# Fitting a two-helix minibinder to a bacterial peptidase A2 domain

A binder at this site on a bacterial peptidase A2 domain-containing protein faces two kinds of chemistry. Nonpolar side chains from a strand and a neighbouring helix offer a surface to bury, while the charged groups and exposed backbone around them need polar partners or continued access to water. This study followed a 65-residue minibinder as its side chains were swapped against that mixed surface. All structures and binding effects described here were predicted by computation, and none was measured.

Target sequence: MGTFRYPIVLYSPDRSRSVAIEALVDTGATYTWVPAPVLQGLGHQPSFRQRLRLADGTVIERDGTEVVVEIDGARRTTIIIFGDPGSEALLGAVTLEQFSLAPDPIARRLVPVVALMAGNKAVESFGIRQKRRGESCGSSTCGAIRSPSRRPRCDGR

Starting binder sequence: DEDEDEDEFLLMLIDYYEEQYNRMRRRLRASGYYSPYERSSYRFYRRQARIARRRYRERLRRRAQ

A model of the two together, with the target as the first chain:
Amino acid sequence: MGTFRYPIVLYSPDRSRSVAIEALVDTGATYTWVPAPVLQGLGHQPSFRQRLRLADGTVIERDGTEVVVEIDGARRTTIIIFGDPGSEALLGAVTLEQFSLAPDPIARRLVPVVALMAGNKAVESFGIRQKRRGESCGSSTCGAIRSPSRRPRCDGR
Amino acid sequence: DEDEDEDEFLLMLIDYYEEQYNRMRRRLRASGYYSPYERSSYRFYRRQARIARRRYRERLRRRAQ
Repeated sequence: MGTFRYPIVLYSPDRSRSVAIEALVDTGATYTWVPAPVLQGLGHQPSFRQRLRLADGTVIERDGTEVVVEIDGARRTTIIIFGDPGSEALLGAVTLEQFSLAPDPIARRLVPVVALMAGNKAVESFGIRQKRRGESCGSSTCGAIRSPSRRPRCDGR
Repeated sequence: DEDEDEDEFLLMLIDYYEEQYNRMRRRLRASGYYSPYERSSYRFYRRQARIARRRYRERLRRRAQ
């Protein structure tokens, strides 16, 4: 069940081309889905078949492939299922986990897992990737006394 | 060749982006209501279509030189 749309960038296999689309954030979908014409236009071809079980128990098969995706400046390779032409793109749970992102449905944004967990020390390694500003994060606004600006949303991740 | 492939890519993008924002516009006409988030998505796709159209026109202009 999707709650809000979020911009993502899809890259061609050689990364020379890219396309920006909005995908519906849907943690109920295991994999990310993109309409086949968009993937085909970028030059992606099916590389495997994926069996998917629908809520009513029906099993369907769809083509899938691996695509470099960019979300908020971070890039990861993720599985994308070829969706029907004209269908809505979905941003699925596997992709969100790969990016260490969780939906904030009130703010209608994707937020780093560390930020949602309020800085759990046991997950320091997850937070580091979000921002190399870890040193200043502890006193982040201000590791520098002249505190950077106001950078609340420092570099994208 | 590469020029033909790039033209087909841009034309596909234009078609896709325009279909998306037209879908949103048709929903508005049917319901009379457009949430702020649907309006933002409508504007996103309209902008993407404009960008893709500009890229396509620039390619045609370069080939005419």

In the starting model, the binder's first helix laid F9, M12, L13 and Y16 across a patch formed by the target's strand residues V19 and I21 and helix residues P37, V38, G41 and L42. Binder E6 paired with target R17, and binder Y17 hydrogen-bonded to the backbone of target A20. The second helix set F44 and Y45 against the same strand, with S41 hydrogen-bonded to target E22.

Each variant was built from the working design, the top-ranked sequence up to that point, and compared with it. Swaps always refer to binder residues.

## M12W, Y16F, R27K and Y37D

The variant carrying M12W, Y16F, R27K and Y37D ranked far better than the start. In the second helix, Y37 had rested against target R108, whereas D37 formed salt bridges with both target R108 and R5. In the first helix, R27 had placed a positive charge near target R5, while K27 made no lasting contact. Together these swaps plausibly replaced repulsion with attraction.

The larger W12 kept methionine's contacts with target V38 and G41 and exchanged P37 for V19. F16, lacking tyrosine's hydroxyl, also reached target V19 while retaining I21 and V38. Elsewhere, binder D5 gained a backbone hydrogen bond with target R17, and binder R23 lost its bond to target G86. No single swap could be credited, and all four were carried into the working design.

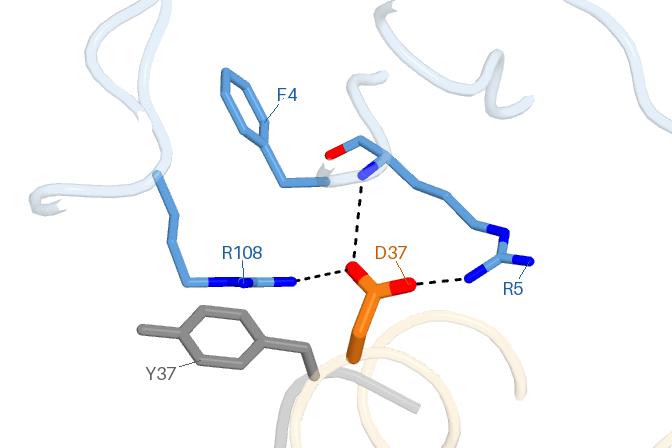
The Y37D swap beside target F4, R5 and R108, with the old side chain in gray, the new one in orange and target residues in blue. Each close-up shows one of several predicted models, with close polar atoms joined by dashes; only those that persist from model to model count as bonds in the text.

## D5P and L13F

With D5P and L13F, the design ranked worse. Proline, which has no backbone NH, only grazed target R17, and the hydrogen bond at position 5 disappeared. F13 reached beyond leucine's partner, target V19, to V38 and G41. At the same time, binder W12 left target V19 and G41 for P37, and binder F16 also lost V19. The added ring may have crowded its neighbours off the patch.

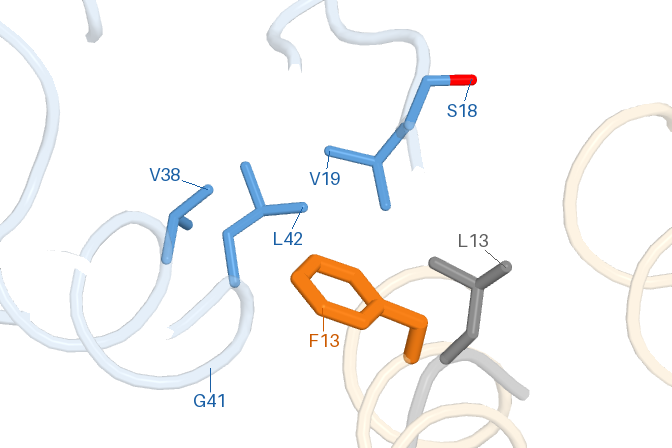
The L13F swap among target S18, V19, V38, G41 and L42.

## W12F, Y17S, R23K and S40P

Combining W12F, Y17S, R23K and S40P gave a variant that ranked far worse. The smaller F12 held target V38 and G41 but no longer reached V19. Y17 had covered target V19 and A20 and bonded to the A20 backbone; serine did neither, and new contacts from binder Q48 to that alanine did not make up the loss. Positions 23 and 40 had been marginal to the interface, although proline may have disturbed the second helix.

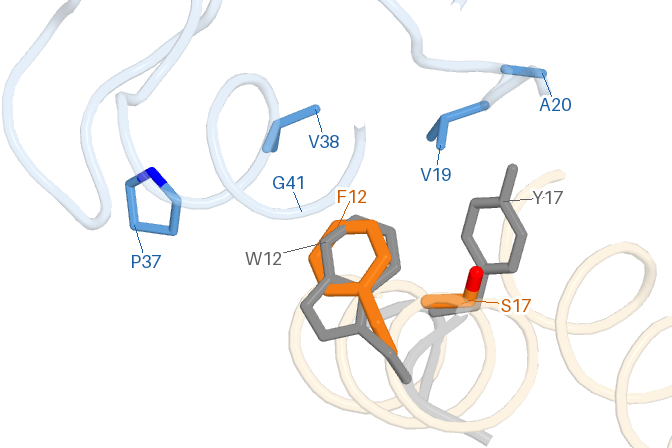
The W12F and Y17S swaps with target V19, A20, P37, V38 and G41.

## Y17P and F44T

The pair Y17P and F44T ranked far worse, and the complex could no longer be modelled reliably. Y17 had lain on target V19 and A20, and F44 had spanned target P7, A20, I21 and E22. Both helices thus gave up a ring facing the strand. Proline and threonine are also poorer helix formers, so lost packing and weakened structure were both possible causes.

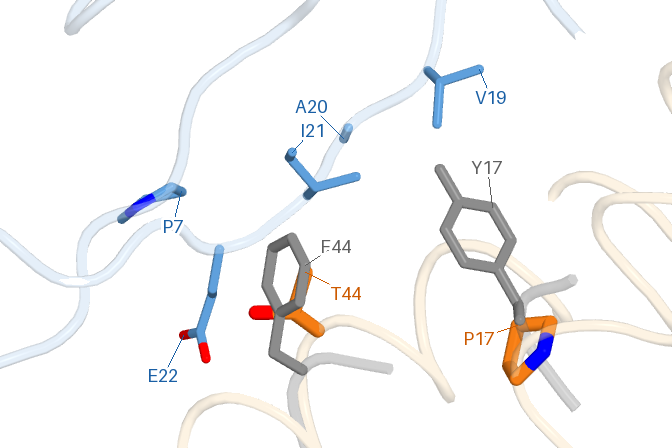
The F44T and Y17P swaps near target P7, V19, A20, I21 and E22, with the variant overlaid on the earlier design's pose.

## E6D and Y17W

E6D with Y17W also ranked far worse, leaving the binder's placement uncertain. Aspartate kept the charge of E6 but had less reach for the salt bridge to target R17. Tryptophan kept an aromatic ring at position 17, but one that was bulkier and lacked the hydroxyl suited to bonding with the target's A20 backbone. Without a dependable model, neither explanation could be checked.

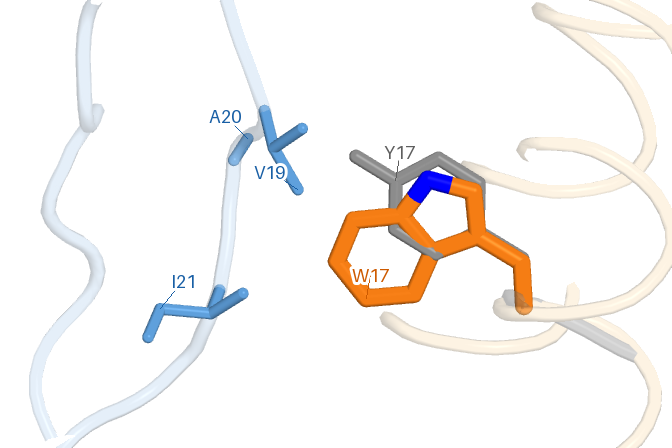
The Y17W swap by target V19, A20 and I21, with the variant superimposed on the earlier design's pose.

## D5E, F16N, Y17F and D37K

A variant bearing D5E, F16N, Y17F and D37K ranked far worse and had no trustworthy bound arrangement. Asparagine put a small polar group where F16 had covered target V19, I21 and V38. Lysine reversed the charge that had paired with target R5 and R108. Either might have been costly, obscuring any effect of removing the Y17 hydroxyl or lengthening D5 beside target R17.

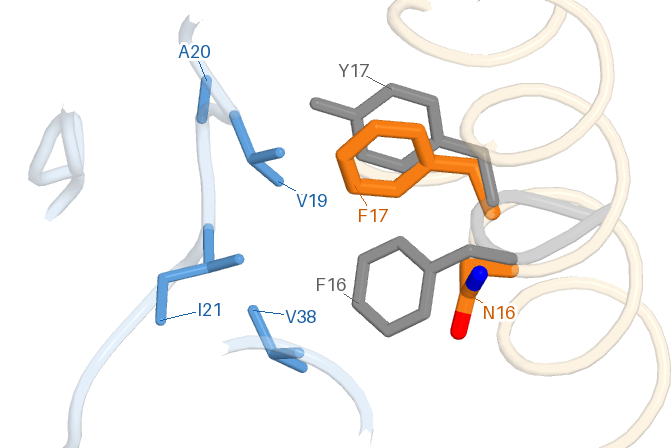
The F16N and Y17F swaps with target V19, A20, I21 and V38, with the variant placed on the earlier design's pose.

## D37S and Y45K

Swapping in D37S and Y45K made the design rank far worse. Neutral S37 only brushed target R5, giving up the salt bridges to it and to R108. Y45 had covered target I21 and hydrogen-bonded to the E22 backbone; K45 instead paired with the E22 side chain. Binder Y17 also slipped off target V19. The new ion pair apparently could not offset these losses.

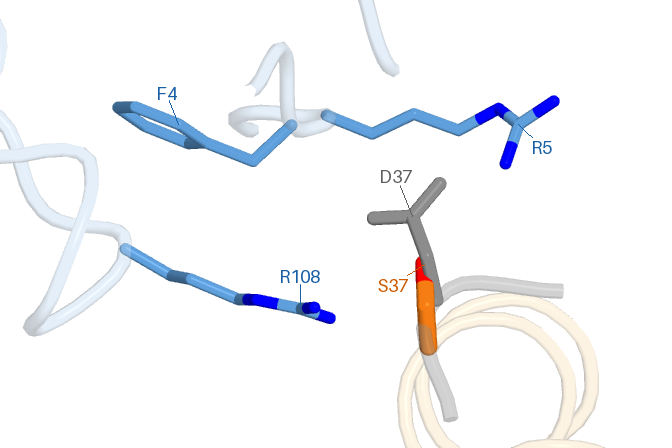
The D37S swap next to target F4, R5 and R108.

## W12F, L13I, Y17T and S41D

The set W12F, L13I, Y17T and S41D ranked far worse, with no convincing model of the complex. The first three swaps shrank or reshaped side chains that had all touched target V19. S41D put a negative charge where serine had hydrogen-bonded to target E22, itself negative. Repulsion there was a reasonable suspect, though it could not be separated from the changes in packing.

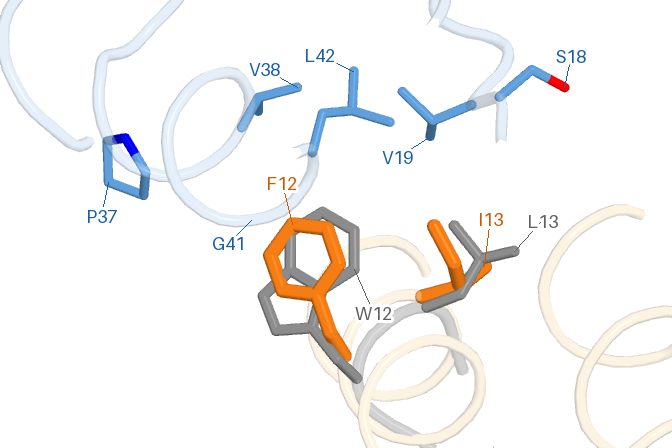
The W12F and L13I swaps among target S18, V19, P37, V38, G41 and L42.

## W12F, F16Y, Y17N and R39N

Together, W12F, F16Y, Y17N and R39N ranked worse. F12 lay on target P37, V38 and G41, and Y16 on I21 and V38, but both lost V19, as did the unchanged binder F9. N17 scarcely reached target A20, and binder K27 drew near the like-charged target R5. Position 39 had no persistent contact before or after. The pattern suggested that the first helix had loosened its hold on the strand.

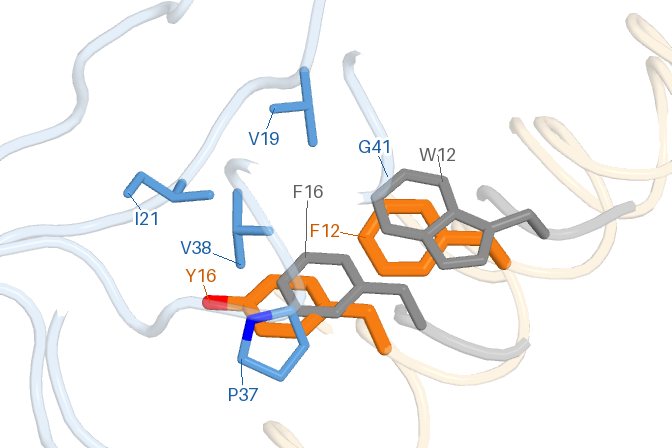
The W12F and F16Y swaps against target V19, I21, P37, V38 and G41.

## D5N and Y45K

When D5N was paired with Y45K, the variant ranked far worse. N5 preserved the backbone hydrogen bond with target R17, which made position 45 the likelier cause. Lysine again gained a salt bridge to target E22 at the expense of I21 packing and the E22 backbone bond, while binder F16 and Y17 both lost target V19. Tyrosine may have helped seat the whole interface in a way that a flexible, charged chain could not.

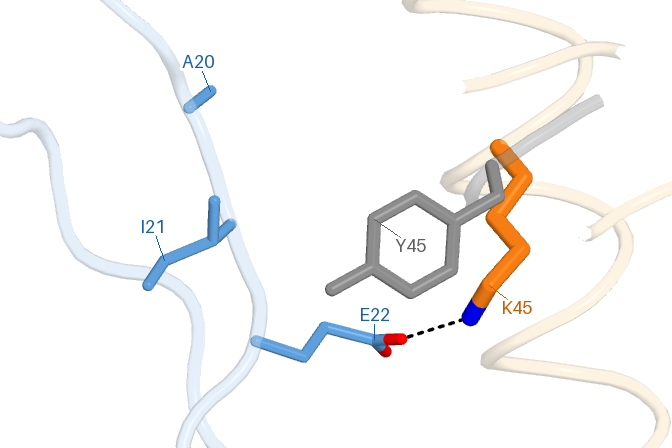
The Y45K swap alongside target A20, I21 and E22.

## F44L and Y45M

F44L and Y45M ranked far worse, and no reliable binding geometry emerged. The original rings had together covered target P7, A20, I21 and E22. Leucine and methionine are hydrophobic and favor helices, but they lack broad, flat faces, and methionine cannot replace tyrosine's hydroxyl. Hydrophobicity alone therefore seemed insufficient for this pair of positions.

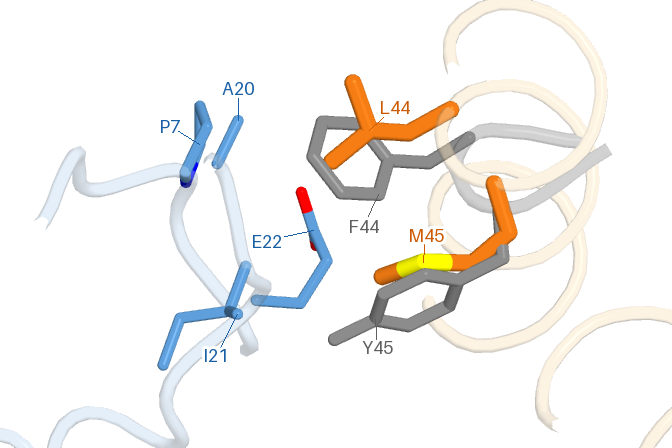
The F44L and Y45M swaps with target P7, A20, I21 and E22.

## F9L, W12H, Y17W and Q48L

The design with F9L, W12H, Y17W and Q48L ranked far worse, and its position on the target was unresolved. Leucine reduced the side chain that had spanned target R17, V19 and L42. Histidine offered a smaller, more polar ring to target V19, V38 and G41, and tryptophan again replaced the tyrosine bonded to target A20. Q48 had only skimmed that alanine, so the first-helix swaps were the more likely liabilities.

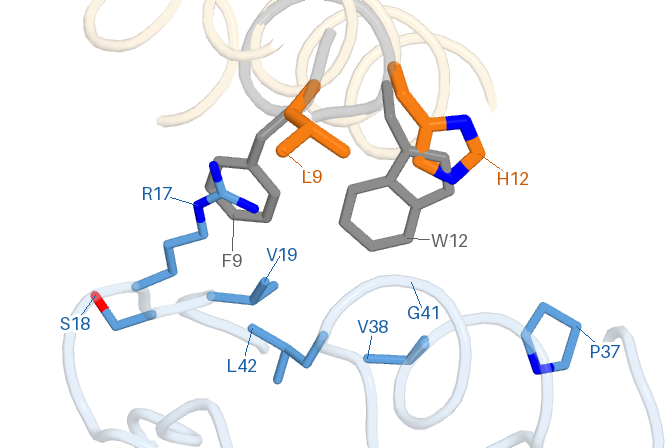
The F9L and W12H swaps near target R17, S18, V19, P37, V38, G41 and L42, with the variant overlaid on the earlier design's pose.

## M24T and Y34R

The combination of M24T and Y34R ranked better. Neither position 24, in the first helix, nor position 34, in the connecting loop, made a lasting target contact before or after. Elsewhere, binder E38 gained a salt bridge to target R5, although binder K27 also approached that arginine. A subtle repositioning of the helices was possible, but direct contacts did not explain the gain. Both swaps entered the working design.

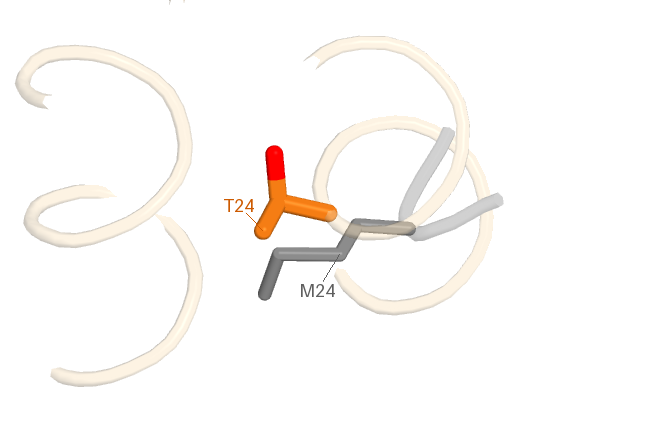
The M24T swap, with no target residue close enough to be drawn.

## R23A and E58A

With R23A and E58A, the ranking was essentially unchanged. A23 lost arginine's slight contact with target G86, and position 58 stayed clear of the target. Both charged side chains appeared dispensable for predicted binding, but the working design was left as it was.

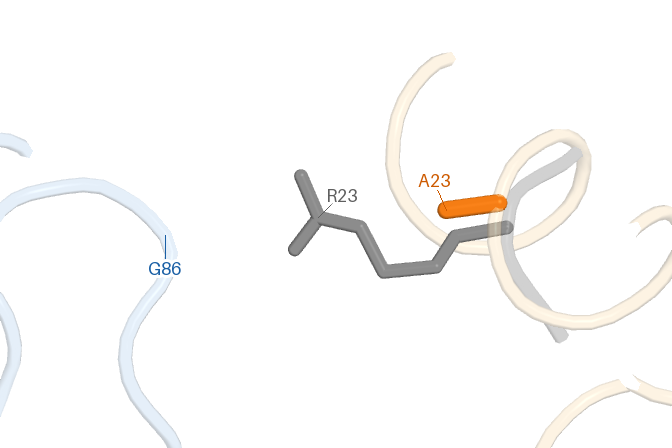
The R23A swap near target G86.

## D5L, Y17Q, E38D and Q48S

The variant with D5L, Y17Q, E38D and Q48S ranked worse. Q17 retained the hydrogen bond to the target's A20 backbone but not tyrosine's packing on V19 and A20. L5 lost the hydrogen bond with target R17, the shorter D38 lost the salt bridge to target R5, and S48 fell out of reach of target A20. Binder Y45 gained packing on target E22, but the scattered losses presumably outweighed it.

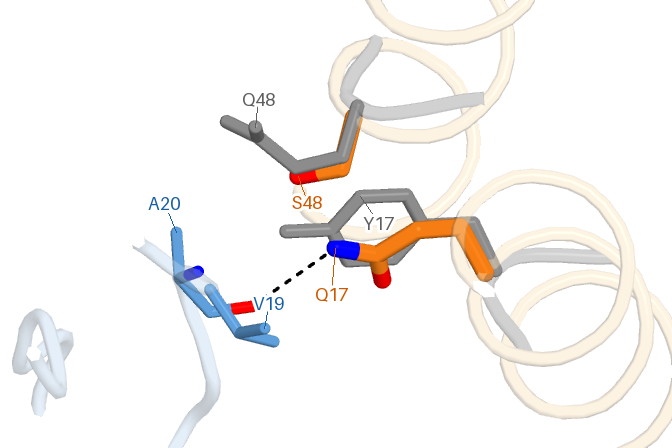
The Y17Q and Q48S swaps beside target V19 and A20, with the old binder overlaid on the new pose.

## F16Y, Y17T, R23E and E38D

F16Y, Y17T, R23E and E38D together ranked about level with the working design, which was retained. Y16 preserved the contacts with target V19, I21 and V38, and binder Y45 added packing on target E22. T17 and E23 made no sustained contact, and D38 only grazed target R5. The contacts did not explain why these losses cost so little, but in this background neither Y17 nor the E38 salt bridge was indispensable.

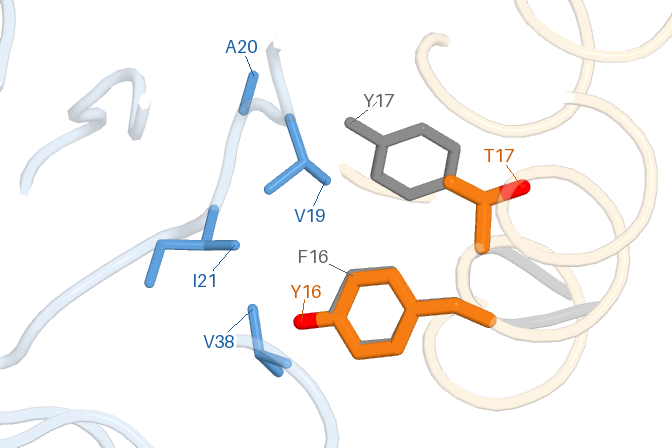
The F16Y and Y17T swaps with target V19, A20, I21 and V38.

## The final design and what the target favored

The best design overall carried M12W, Y16F, M24T, R27K, Y34R and Y37D. It ranked far better than the start, and its interface was predicted with confidence.

Final binder sequence: DEDEDEDEFLLWLIDFYEEQYNRTRRKLRASGYRSPDERSSYRFYRRQARIARRRYRERLRRRAQ

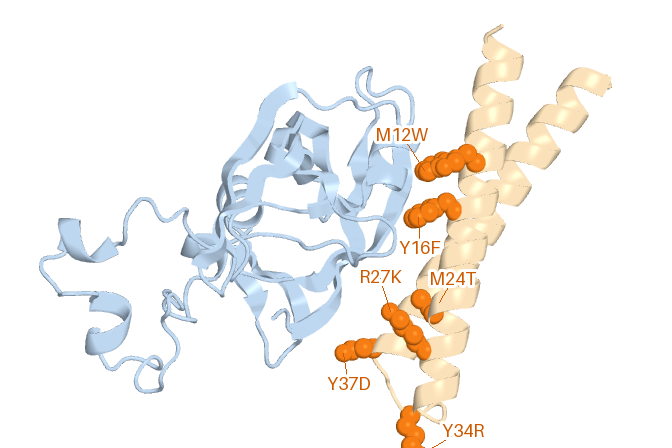
The whole final complex, with the target in pale blue, the binder in pale orange and side chains that differ from the start as orange spheres.

Because swaps always came in groups, preferences at single positions remained inferences. On the first helix, the predictions favored binder F9, W12, L13 and an aromatic residue at 16 covering the nonpolar patch around target V19 and V38. Tyrosine at binder position 17 supplied both packing and a backbone hydrogen bond, and was the safest choice, though not essential. On the second helix, the predictions favored the rings of F44 and Y45 against the target strand, with neutral S41 bonding to target E22.

At the edges, acidic groups suited the target's arginines: in the final model, binder E6 paired with target R17, binder D37 with target R108, and binder E38 with target R5. The predictions argued against lysine at binder position 45, smaller replacements for the rings at 44 and 45, and loss of the negative charge at 37. More tentatively, they disfavored extra bulk at 13 or 17, an acid facing target E22, and proline within the helices.